The target was the abasic site processing protein from Alphaproteobacteria.

Target sequence: MRWGLPGPPQFGGAPVTNIRNVKSPHWRALLAPAHRCLVPFTAFSEYEDASPKGKKQIRWFAPPGRGVLHFAGIWREWTGDYGSKKEPNAGAHLLFSFLTTEANDLVRPVHAKAMPVVLCTEAEREEWLNAPADRIEEIQSRVLPTEALEIVADDEAAQYVGGYIK

Starting minibinder sequence: MSRLRARLGKDKKGRYFLRVEIVDDDDDDDDKVKYFMDFPLDKKGNPIGKGAEMLKVIANSKKDKELLDRALKKAREYLKKQ

All structures and binding effects described here were predicted computationally, and none was measured.

## Variant 1: K10L, Y35Q, K74L

Leucine replaced binder K10 in the first strand and K74 in the second helix, and glutamine replaced Y35 in the third strand. The starting design, which served as the baseline, had no reliably placed interface, so these residues had no known partners. The combination was computed to be unfavorable. Its placement also remained uncertain, leaving no contacts to explain the result.

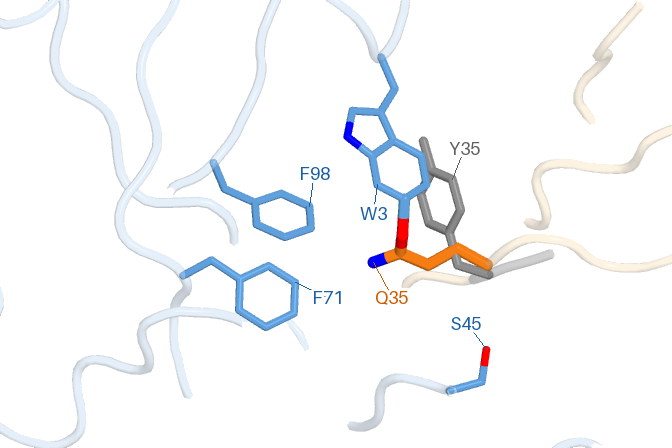
Y35Q near target W3, S45, F71 and F98, with the old binder superimposed on the new pose (old side chain gray, new orange, target residues blue). In every panel, a dashed line is a polar contact in that particular model; the description keeps to bonds found in a majority of the models.

## Variant 2: Y35E, I58T

Binder Y35 became an acid and I58, in the first helix, a small polar residue; neither had defined contacts. This pair was computed to be unfavorable, and again no dependable binding mode emerged to suggest why.

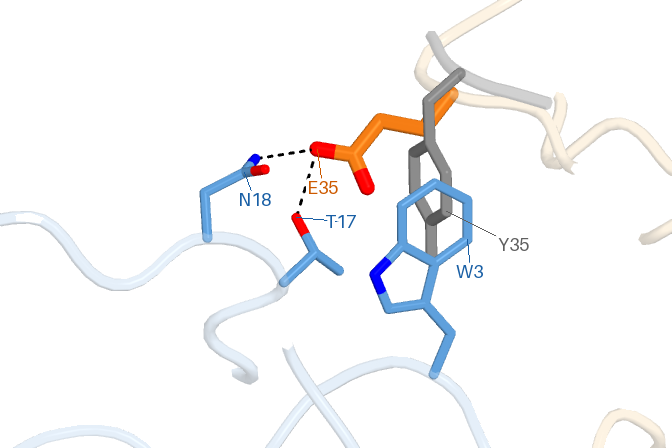
Y35E near target W3, T17 and N18, with the old binder superimposed on the new pose.

## Variant 3: K34L, Y35D, D38Q

These mutations rearranged the charges along the binder's still unplaced third strand. Their joint effect was computed to be unfavorable, with the complex unresolved.

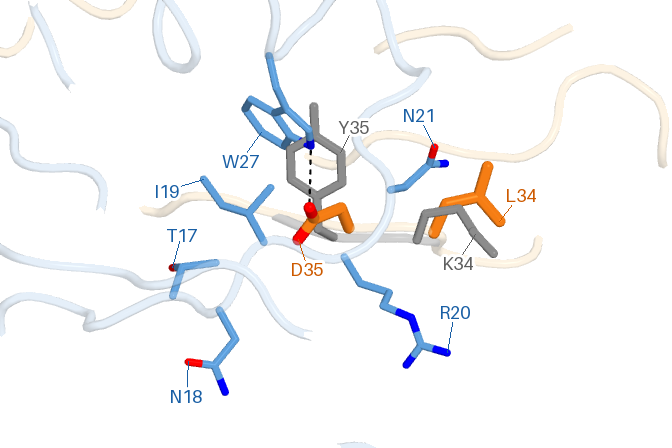
Y35D and K34L near target T17, R20 and W27, with the old binder superimposed on the new pose.

## Variant 4: R19M, K34E

Binder R19, in the second strand, lost its charge, and that of K34 was reversed. Neither had an established partner. The variant was computed to be unfavorable and offered no trustworthy contacts, so the starting design remained the baseline.

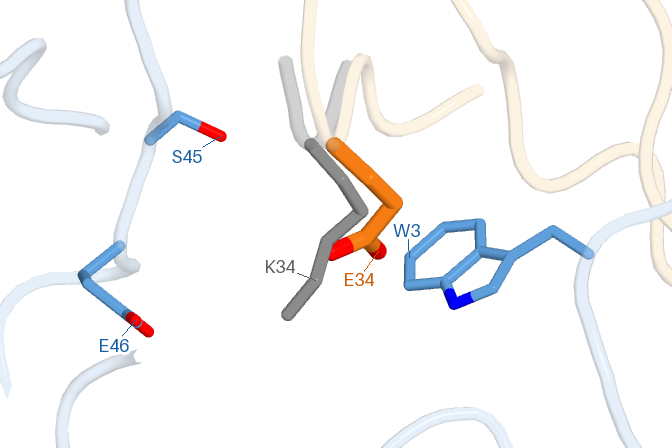
K34E beside target W3, S45 and E46.

## Variant 5: S2T, Y35F, N60I

Binder S2, in the first strand, gained a methyl group, Y35 lost its hydroxyl, and N60, in the first helix, became hydrophobic. None had been located against the target. Together the mutations were computed to be favorable, and all were carried forward.

A defined interface now appeared. F35 nestled among target V39, F41, F44, F71 and F96. T2 lay against target W3 and hydrogen-bonded to its backbone, while I60 touched target M1 and L94. The nonpolar surroundings of position 35 plausibly suited phenylalanine better than tyrosine, glutamine or an acid, whose polar groups are costly to bury, although its contribution was not isolated.

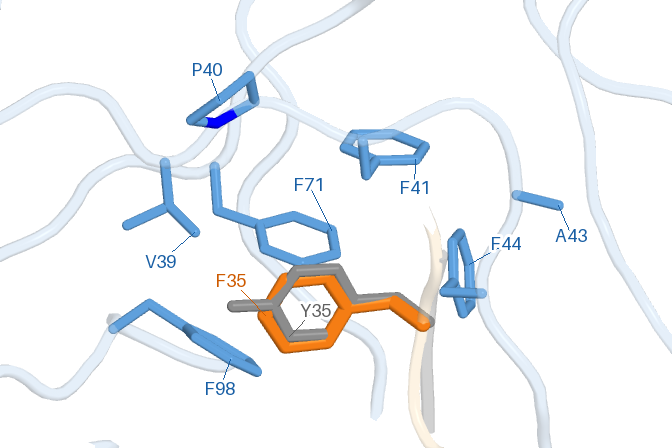
Y35F among target V39, F41, F44, F71 and F98.

## Variant 6: K34M, S61E

Binder K34 had rested on target W3 and paired through its backbone with target S45, whereas the loop residue S61 had no persistent contact. Replacing them was computed to be favorable, and this variant became the baseline.

M34 preserved the lysine's contacts and added hydrogen bonding from its backbone to S45. E61 formed a salt bridge with target R2, leaned on H93 and hydrogen-bonded to the L94 backbone. Either the uncharged chain beside tryptophan or the new polar anchor could have accounted for the gain.

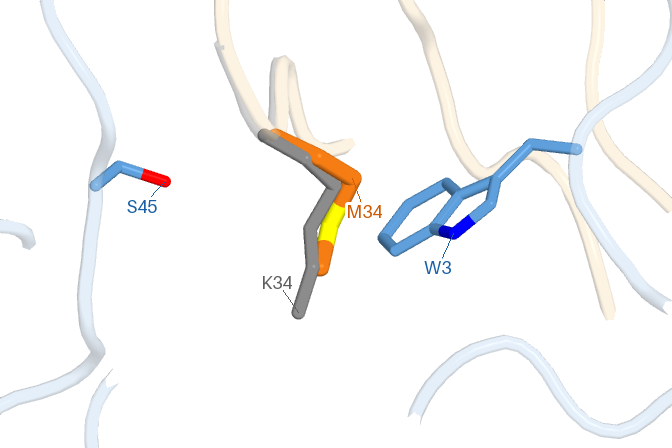
K34M beside target W3 and S45.

## Variant 7: L8F, R19M, F36V

Binder L8 had contacted target V161, and R19 had packed against and hydrogen-bonded to target Y160. F36, in the third strand, had covered target T42, A43 and W60 while pairing with the backbone of the first two. The triple mutation was computed to be strongly unfavorable.

F8 behaved like the leucine. M19 spread over target W60, Y160 and Y164 without the hydrogen bond, and V36 retained only W60. Backbone pairing disappeared at both binder positions 34 and 36, suggesting that the third strand had loosened.

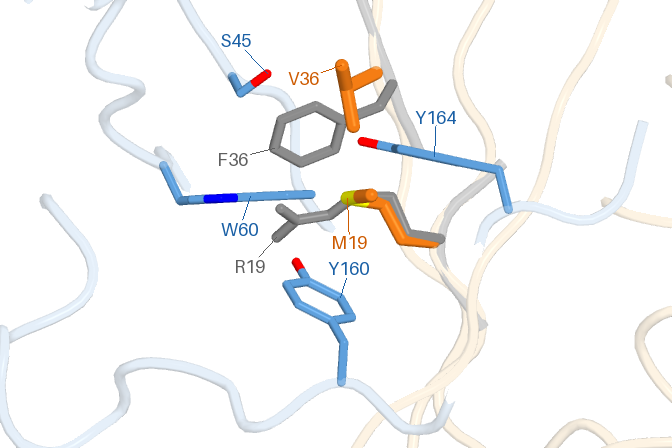
F36V and R19M near target S45, W60, Y160 and Y164, with the old binder superimposed on the new pose.

## Variant 8: Y16F, D28I, F36V

Here F36V accompanied mutations at binder Y16, which only grazed target V161, and D28, a loop residue without a stable partner. The outcome was computed to be strongly unfavorable.

F16 and I28 gained nothing. V36 kept its backbone pairing but no longer packed on target T42, and neighboring F35 lost target F41. Valine was probably too small to substitute for the ring.

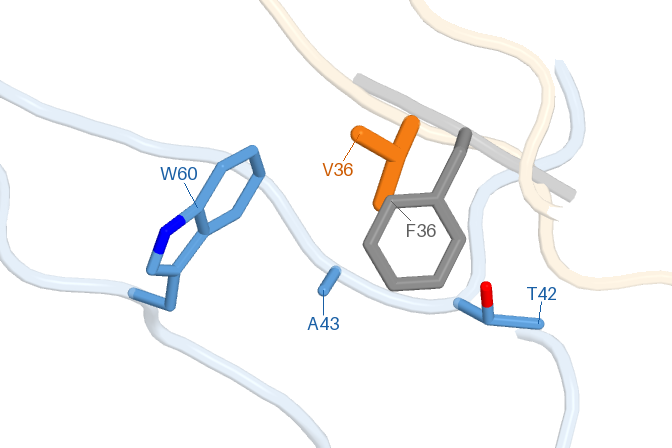
F36V beside target T42, A43 and W60.

## Variant 9: R19L, R70G

Both arginines had donated hydrogen bonds: binder R19 to target Y160, and R70, in the second helix, to the backbone of target K166. Their removal was computed to be highly unfavorable. The binder could no longer be placed reliably, perhaps because these bonds were lost or because glycine weakened the helix.

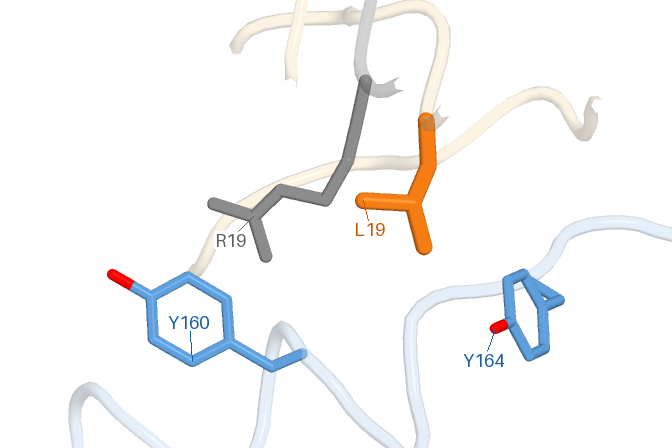
R19L near target Y160 and Y164.

## Variant 10: E21V, M37P

Binder E21, in the second strand, had lain against target Y164, and M37, in the third, against target P40. Valine and proline at these sites were computed to be strongly unfavorable.

V21 kept Y164, and P37 reached target P40, T42 and V68. However, binder R5 and R7 lost their hydrogen bonds to Y164, and R5 approached the like-charged target K166. Proline, which lacks an amide hydrogen and fits strands poorly, may have shifted the binder.

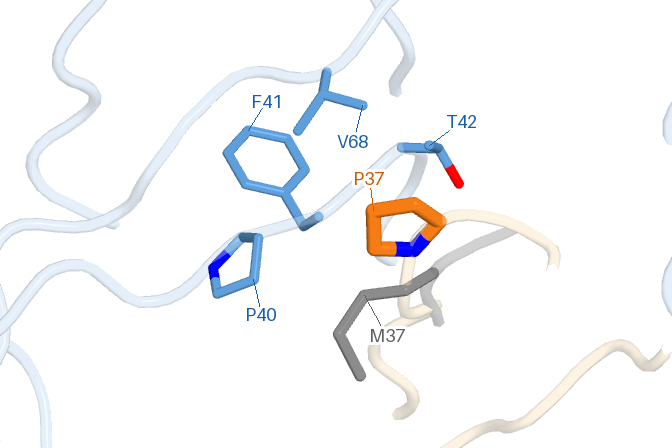
M37P among target P40, F41, T42 and V68.

## Variant 11: I60Y, E61A, R70E

Binder I60 had touched target L94, E61 had engaged target R2, H93 and L94, and R70 had bonded to the target K166 backbone. This set was computed to be unfavorable.

Y60 still met L94, but A61 merely brushed target M1, and E70 rested on target I165 without the hydrogen bond. The forfeited polar interactions were the likely cost.

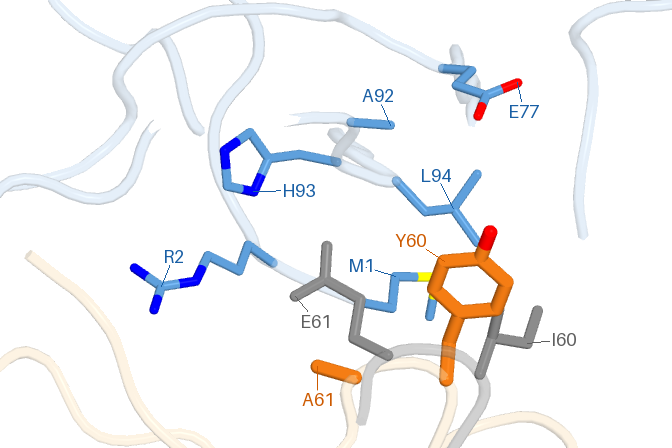
E61A and I60Y near target M1, R2, H93 and L94.

## Variant 12: F36Q, D38E

Binder F36 had spanned target T42, A43 and W60, and D38 had packed on T42 and bonded to it through its own backbone. A large unfavorable effect was computed for the pair.

Q36 kept the strand pairing and added a hydrogen bond to T42, but neither new residue packed on that threonine, and binder V33 lost target S45 and W60. Polar bonding apparently could not replace the nonpolar coverage.

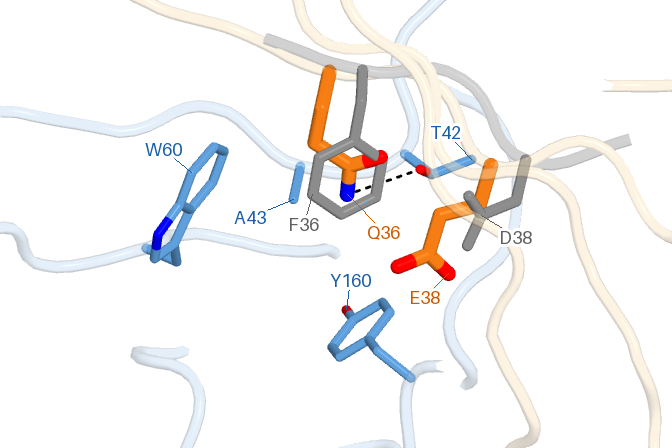
F36Q and D38E near target T42, A43, W60 and Y160.

## Variant 13: M1L, R19V, Y78L

Binder M1 had contacted target Y82 and G83, R19 had held target Y160, and Y78, in the second helix, had touched target V161. The substitutions were computed to be markedly unfavorable, and no credible pose remained. Every variant lacking R19 had fared worse, hinting that its polar tip mattered, though other mutations were always present.

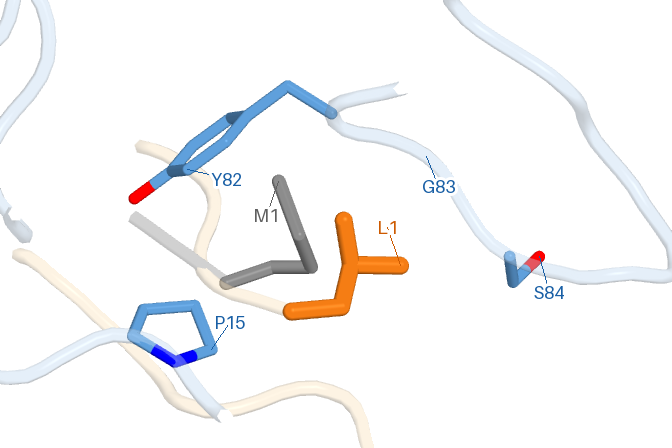
M1L near target P15, Y82, G83 and S84.

## Variant 14: E21S, F36I, I58V

Smaller side chains replaced binder E21, which lay on target Y164, F36, which covered target T42, A43 and W60, and I58, which skimmed target M1. The result was computed to be unfavorable.

S21 had no lasting contact, and V58 still only skimmed M1. I36 preserved the backbone pairing but gave up packing on T42, consistent with a preference for a ring there.

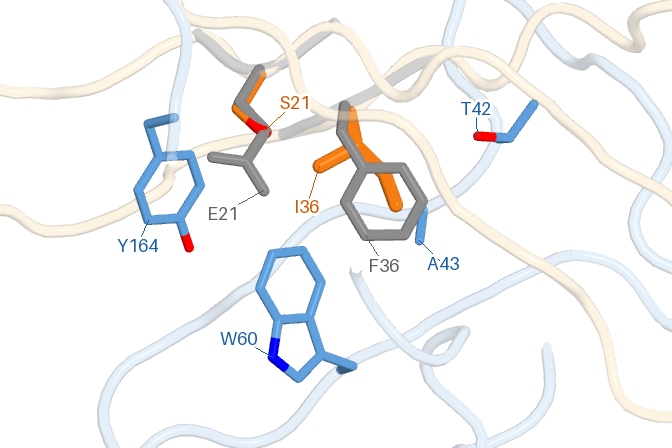
F36I and E21S near target T42, A43, W60 and Y164.

## Variant 15: F36Y, M37T

Binder F36, lying across target T42, A43 and W60, gained a hydroxyl, while M37, on target P40, became shorter and polar. These mutations were computed to be strongly favorable and were retained.

Y36 kept every contact of the phenylalanine. T37 hydrogen-bonded to the P40 backbone and packed against P40 and target V68. Elsewhere, binder K32 gained target I58, and binder I58 formed a backbone bond with target M1. Keeping the ring while adding a strand-favoring hydrogen-bond donor probably secured the third strand, although the two effects were not separated.

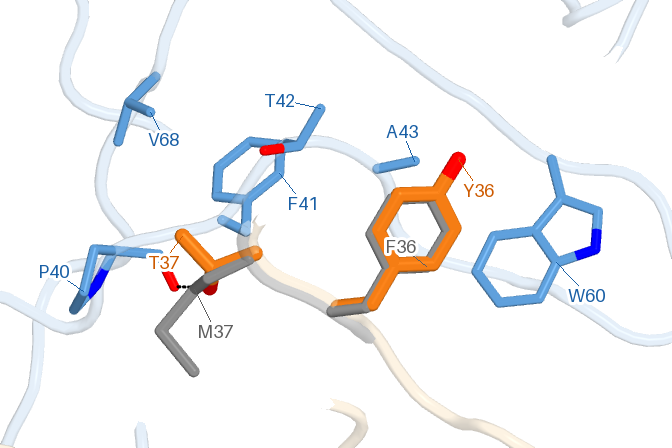
F36Y and M37T among target P40, T42, A43, W60 and V68.

## Final design and interface preferences

Variant 15 was the best design, combining S2T, K34M, Y35F, F36Y, M37T, N60I and S61E. It had a confidently modelled interface and was computed to be far more favorable than the start.

Final sequence: MTRLRARLGKDKKGRYFLRVEIVDDDDDDDDKVMFYTDFPLDKKGNPIGKGAEMLKVIAIEKKDKELLDRALKKAREYLKKQ

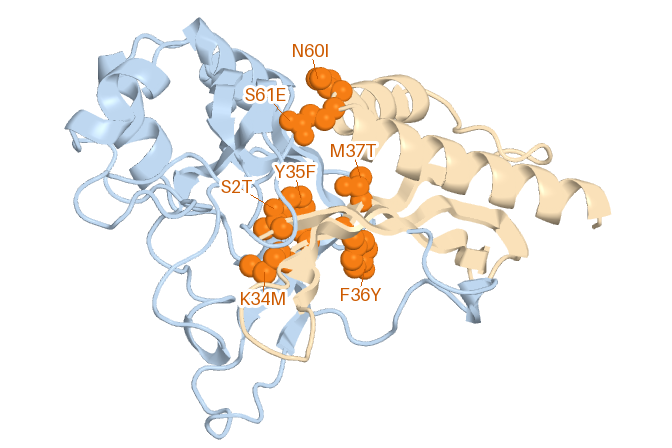
The final complex, with the target pale blue, the binder pale orange and side chains differing from the start shown as orange spheres.

The predictions favored a binder whose third strand paired with target T42, A43 and S45. Along it, they favored methionine at 34 beside target W3, phenylalanine at 35 in the hydrophobic pocket, an aromatic ring at 36 over target T42 and W60, and threonine at 37 against target P40. Binder T2, I60 and E61 added contacts at target W3, H93 and L94, although the E61 salt bridge was absent from the final model. The binder's first strand paired with the target's C-terminal segment, where R19 and R70 supplied further hydrogen bonds.

The predictions disfavored polar or acidic residues at 35, nonaromatic residues at 36, proline at 37, and removal of R19, E21, E61 or R70. Because mutations were always combined, each of these preferences remained an inference.